Engineer: The surface this nanobody covers is a helix bearing glutamine and isoleucine side chains, together with nearby loops that offer an aspartate, a leucine and a tyrosine. It belongs to an antitoxin Xre/MbcA/ParS-like toxin-binding domain-containing protein from Alphaproteobacteria.

The target is: MKEVEARMTAEARNAVLESGDWLTAAQIVQISGFSATNPSDQPTKWKEDGRIFAVPHRGVDYFPGYALDPATNYRPVDALAAVLAVFRGRKDDWGLAYWFASINSCLGSKRPQDLLMSEPARVVAAAEDEVAGVLHG

The starting nanobody is: QLQLQESGPGLVKPSETLSLTCTVSGGSVKSIIYSWGWIRQPPGKGLEWIGHIYANGKTEYEPSLENRVTISVDTSKNQFSLKLSSVTAADTAVYYCARQVVDTDTIHRGQGTLVTVSS

A model of the two together, with the target as the first chain:
Amino acid sequence: MKEVEARMTAEARNAVLESGDWLTAAQIVQISGFSATNPSDQPTKWKEDGRIFAVPHRGVDYFPGYALDPATNYRPVDALAAVLAVFRGRKDDWGLAYWFASINSCLGSKRPQDLLMSEPARVVAAAEDEVAGVLHG
Amino acid sequence: QLQLQESGPGLVKPSETLSLTCTVSGGSVKSIIYSWGWIRQPPGKGLEWIGHIYANGKTEYEPSLENRVTISVDTSKNQFSLKLSSVTAADTAVYYCARQVVDTDTIHRGQGTLVTVSS
């Protein structure tokens, strides 16, 4: 029973990581060309500041590519911080990843990760609706 | 299933431009975790990295080839390409397109296509 649950959890986590682009901090820095000496351009600092999240997998943090804005040279989209603030204390890192990867009825059966860049206000509102439903339901 | 398929002329005259295209299926050239590149193997020699391109359009080229190489992406066709100008007999090789996971040694390579530089 515990081996089956662990296998199912590992399969679900692998499916999320395979469903899109997930990057290590080193990969983000290499793609973007950020200065290694500028701490404000480090993904680990962004995570500490609540601007982005990462999922731990096999001892390494993986950052969601869907939250990295090409217009700012792959810095976190501002709306992600708002979503993280809504879910503070309610979802851990993997819980956030599952929420972003799941079809959401508030978004017309689309995934929040697919709308974060194009319709950020809708994604924030969907997060607020989820939290409001738990509190009032 | 990811597939990488090289296409282009197998014979190129000296001083002309070698032009190859890689068609990607089972994956997207827009993916930010990958770089898309070209490797070659001259007859009787080892593999030689030519260069690659990232999703943001940034390129990195082998320094000895830098002045002759252009790698580009066509997102509408899900393809990327190599142009190598001013070729000589030394550029005769099997050319492979490749997808690399950024900052790793994880590479998926196509089958390769022989390009001969000859009059």

How do they meet?

Analyst: All structures and binding outcomes here come from computation, not measurement. Numbering runs sequentially along each chain, without an antibody scheme. The binder's CDR1 meets target Asp21, Leu23, Gly65 and Tyr74. CDR2 reaches target Gln30, Ile31 and Tyr74, and CDR3 lies against the helix around Gln27.

Engineer: Binder Asp103, in CDR3, only grazes target Ala26, Gln27 and Gln30. What does D103I do?

Analyst: It is predicted to weaken binding greatly, leaving no reliable pose. The aspartate's sparse contacts don't explain so large a loss.

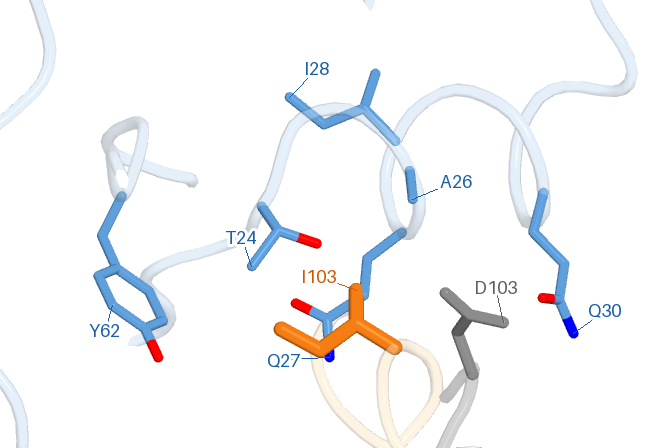
D103I laid onto the earlier pose near target Ala26, Gln27 and Gln30, with the old side chain gray, the new one orange and target residues blue. Here and below, any dashes link polar atoms that lie close in one sampled model; the text goes by what most predictions agree on, which may be fewer bonds.

Engineer: In CDR2, Tyr54 hydrogen-bonds to target Gln30 and rests against Ile31. What about Y54F?

Analyst: This mutant is predicted to bind more weakly. The ring still meets target Ile31, as binder Ile32 now does, but the bond to Gln30 disappears with the hydroxyl, which probably accounts for the loss.

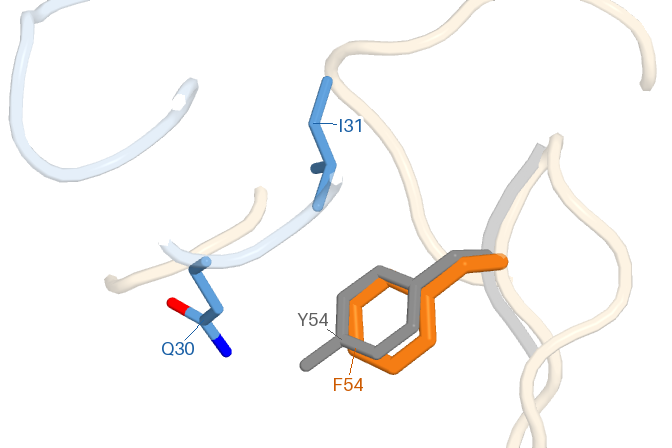
Y54F beside target Gln30 and Ile31.

Engineer: Asn56, also in CDR2, hydrogen-bonds to the backbone of target Ile31 and touches Tyr74. How does N56G fare?

Analyst: It is predicted to strengthen binding and gives the best design so far. The glycine backbone hydrogen-bonds to target Tyr74, and binder Ile32 gains contact with target Ile31. Glycine may let the loop turn more comfortably.

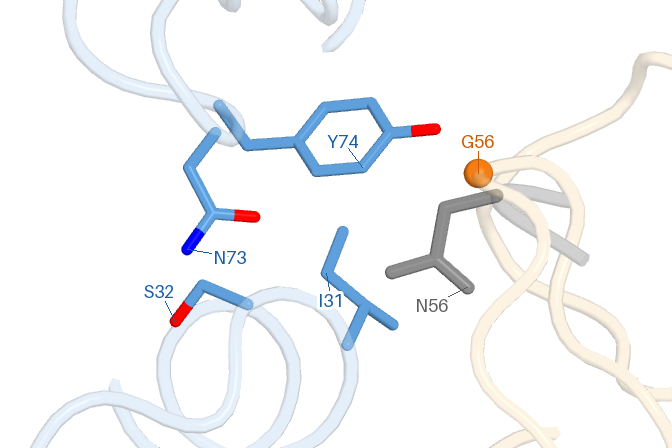
N56G near target Ile31, Ser32, Asn73 and Tyr74.

Engineer: Building on that, what if G56W replaces the glycine bonded to target Tyr74?

Analyst: The mutation is predicted to be strongly deleterious, with no dependable placement of the binder. An indole may be too bulky for this turn.

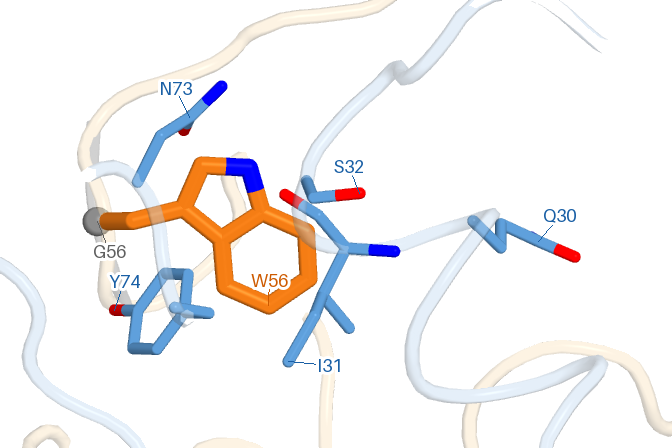
G56W laid onto the earlier pose near target Ile31, Ser32 and Tyr74.

Engineer: And G56E, at the same glycine?

Analyst: Much weaker binding is predicted, again without a trustworthy pose, so Gly56 stays. Glycine and asparagine adopt backbone angles that most residues resist, so geometry could matter as well as size.

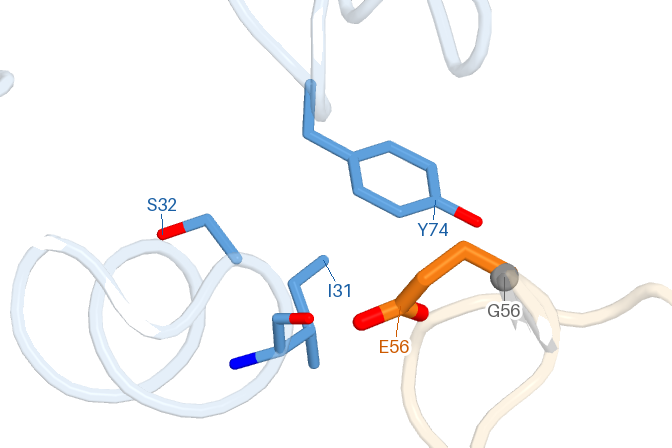
G56E laid onto the earlier pose near target Ile31, Ser32 and Tyr74.

Engineer: In CDR1, Ser31 hydrogen-bonds to target Asp21. What happens with S31R?

Analyst: It is predicted to be neutral, so serine remains. Arginine forms a salt bridge with Asp21, while binder Ile32 loses contact with target Ile31. The changes may cancel, or the charge pair may add little in water.

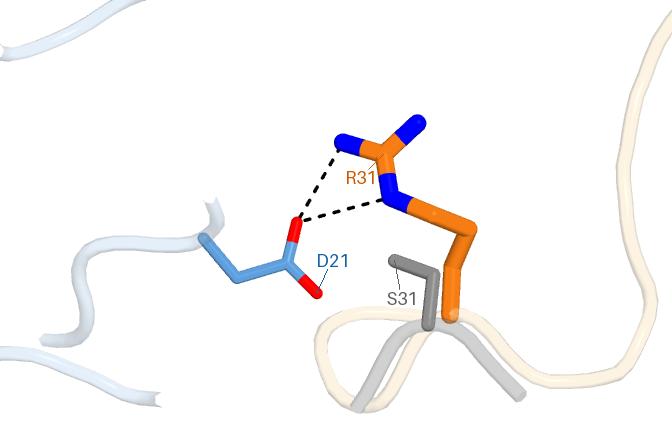
S31R beside target Asp21.

Engineer: Binder Ile33, in the same loop, lies against target Asp21 and Leu23. Does I33R change anything?

Analyst: Predicted binding is about the same, and the mutation isn't kept. Arginine touches Asp21 without a salt bridge and loses Leu23, suggesting some tolerance at this position.

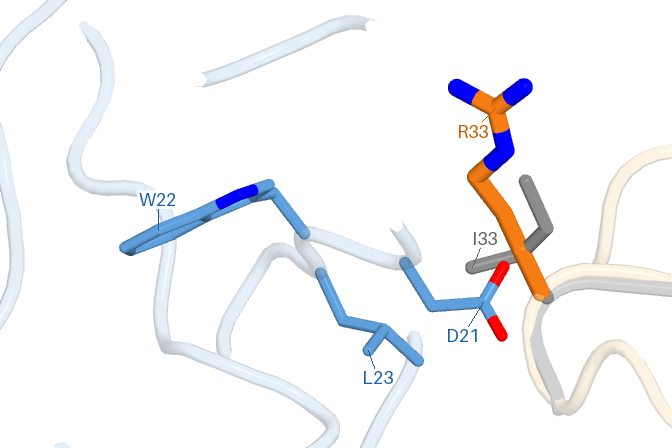
I33R near target Asp21, Trp22 and Leu23.

Engineer: Val102 in CDR3 nestles among target Gln27, Gln30 and Ile31, and its backbone hydrogen-bonds to Gln27. What about V102N?

Analyst: That is predicted to weaken binding sharply, and the pose becomes uncertain. Asparagine is similar in size but polar, probably a poor match for Ile31 and the glutamines' carbon chains.

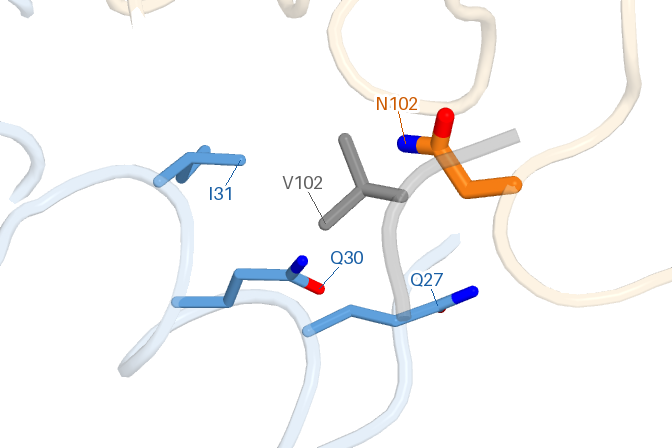
V102N beside target Gln27, Gln30 and Ile31.

Engineer: Back at binder Ile33, against target Asp21 and Leu23, how does I33P do?

Analyst: The mutant is predicted to bind more tightly, so Pro33 joins Gly56 in the best design so far. Proline keeps both contacts, while binder Ile32 loses target Ile31. Contacts don't explain the gain, but proline may hold CDR1 in a suitable shape.

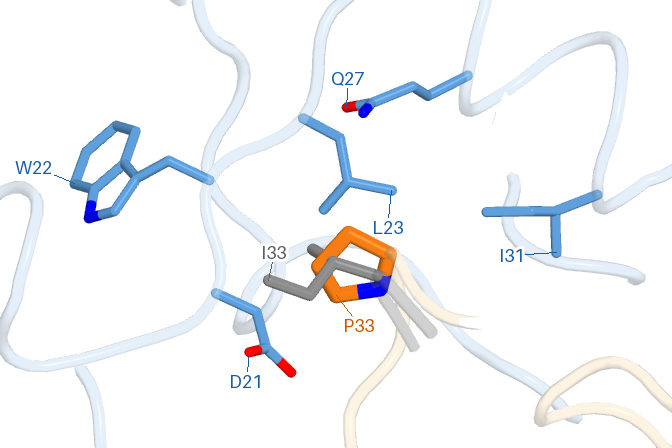
I33P near target Asp21, Leu23, Gln27 and Ile31.

Engineer: In that design, CDR2's Lys58 hydrogen-bonds to the backbone of target Gln30. What does K58Y do?

Analyst: It is predicted to be highly deleterious. Tyrosine leans on target Gly33 but loses the hydrogen bond. A backbone carbonyl probably suits a flexible, positively charged donor better than a ring.

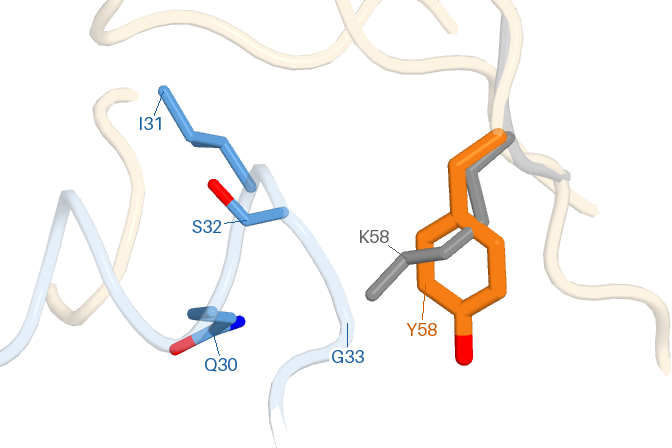
K58Y near target Gln30, Ile31 and Gly33.

Engineer: And K58H, replacing that same lysine bonded to Gln30?

Analyst: Binding is predicted to weaken, though less than with tyrosine. Histidine only brushes target Gln30, Ile31 and Gly33, and may be too short to replace lysine's bond. Binder Ile32 regains target Ile31, but binder Gly56 loses its bond to target Tyr74.

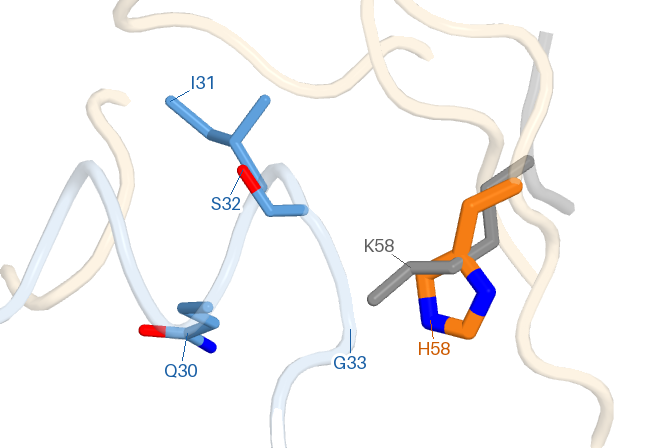
K58H near target Gln30, Ile31 and Gly33.

Engineer: Returning to binder Asp103 and its faint contact with target Ala26, Gln27 and Gln30, what about D103T?

Analyst: This mutant is predicted to bind far more weakly and has no reliable pose. Being small and polar is apparently not enough here.

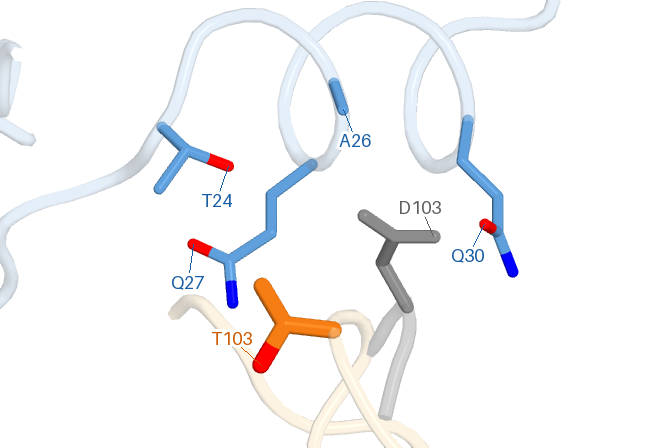
D103T laid onto the earlier pose near target Ala26, Gln27 and Gln30.

Engineer: What if D103L puts leucine in that lightly touching spot?

Analyst: It is predicted to weaken binding severely, with the placement again uncertain. Unlike isoleucine and threonine, leucine doesn't branch next to the backbone, so such branching is unlikely to be the sole cause.

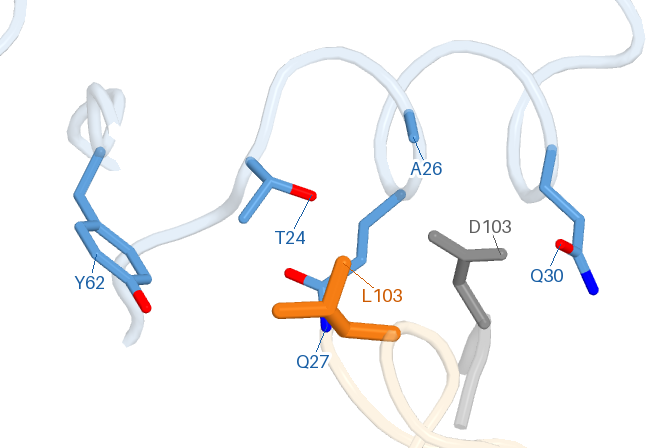
D103L laid onto the earlier pose near target Ala26, Gln27, Gln30 and Tyr62.

Engineer: V102A trims the binder valine that sits against target Gln27, Gln30 and Ile31. What follows?

Analyst: Far weaker binding is predicted, and no convincing pose emerges. Alanine is nonpolar but probably too small to cover that patch.

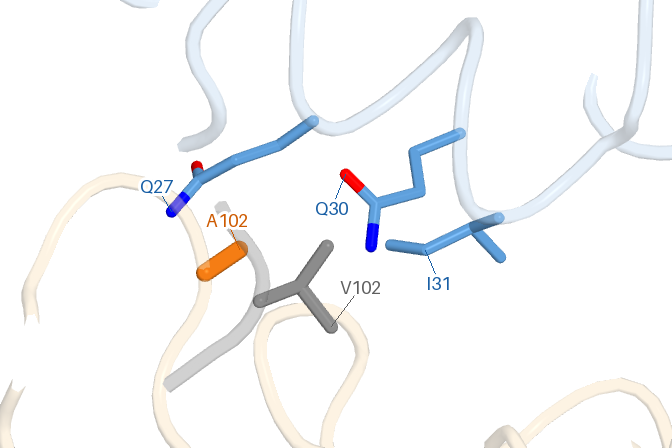
V102A laid onto the earlier pose near target Gln27, Gln30 and Ile31.

Engineer: And D103V, where the binder's aspartate skims the target helix?

Analyst: It too is predicted to be strongly deleterious, without a settled pose. All these replacements remove the carboxylate, which might shape CDR3 or provide favorable electrostatics, though the contacts establish neither.

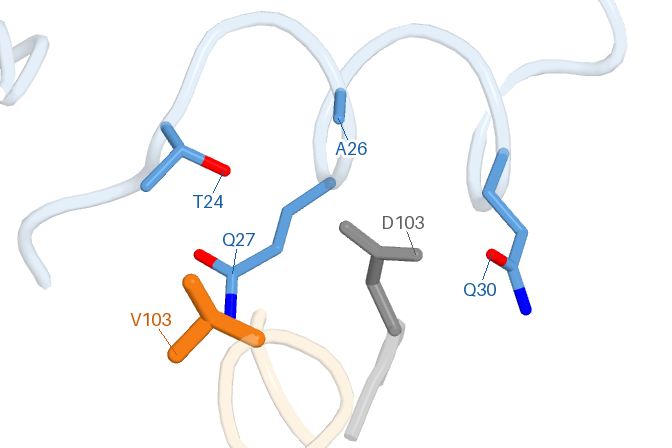
D103V laid onto the earlier pose near target Ala26, Gln27 and Gln30.

Engineer: V102Y puts a ring where binder Val102 meets target Gln27, Gln30 and Ile31. How does it fare?

Analyst: The mutant is predicted to bind much more weakly and cannot be placed with confidence. Tyrosine is probably too large. Taken with asparagine and alanine, it suggests that both size and nonpolar character matter.

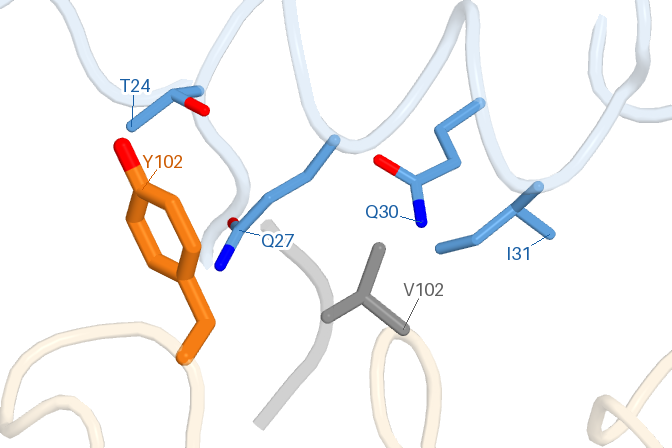
V102Y laid onto the earlier pose near target Thr24, Gln27, Gln30 and Ile31.

Engineer: What about K58R, at the binder lysine bonded to target Gln30's backbone?

Analyst: It is predicted to be beneficial and is kept. Arginine hydrogen-bonds to the backbones of target Gln30 and Ile31 and lies against Gly33. Its longer reach and broad, charged tip likely let it span the neighboring carbonyls.

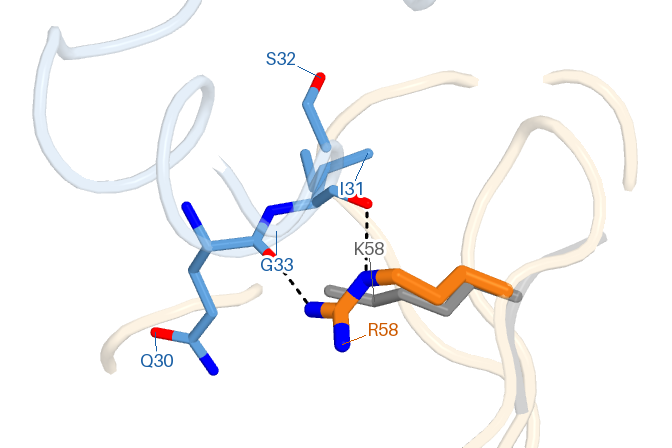
K58R near target Gln30, Ile31, Ser32 and Gly33.

Engineer: Which design is best overall?

Analyst: The one combining N56G, I33P and K58R. It is predicted to bind far more tightly than the starting nanobody, with a confidently modelled interface.

Its sequence is: QLQLQESGPGLVKPSETLSLTCTVSGGSVKSIPYSWGWIRQPPGKGLEWIGHIYAGGRTEYEPSLENRVTISVDTSKNQFSLKLSSVTAADTAVYYCARQVVDTDTIHRGQGTLVTVSS

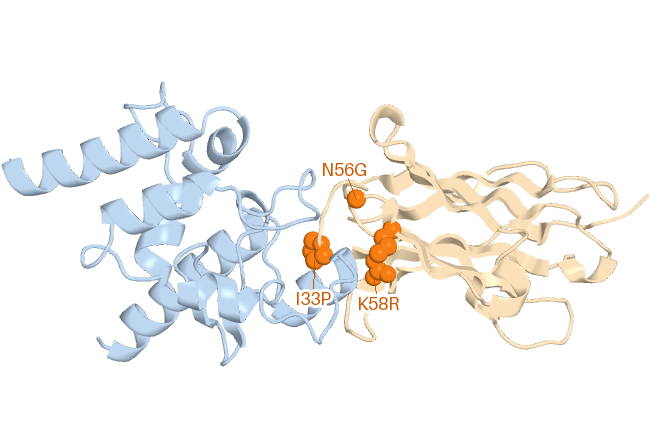
The whole final complex, with the target pale blue, the binder pale orange and the side chains that differ from the start as orange spheres.

Engineer: So what does this target want from a binder?

Analyst: In CDR1, the predictions favor Ile32 against target Asp21, Leu23, Gly65 and Tyr74, although no mutant tests that residue. Beside it they prefer a rigid proline at 33 and accept serine or arginine at 31. In CDR2, they favor Tyr54's hydroxyl for target Gln30, glycine at 56 for a backbone bond to target Tyr74, and arginine at 58 for the target's backbone carbonyls. In CDR3, they favor compact, nonpolar Val102 against the helix and aspartate at 103, despite its slight contacts.

They argue against phenylalanine at binder position 54, tryptophan or glutamate at 56, aromatic rings at 58, a smaller, polar or much larger residue at 102, and trading Asp103 for threonine or a hydrophobic side chain.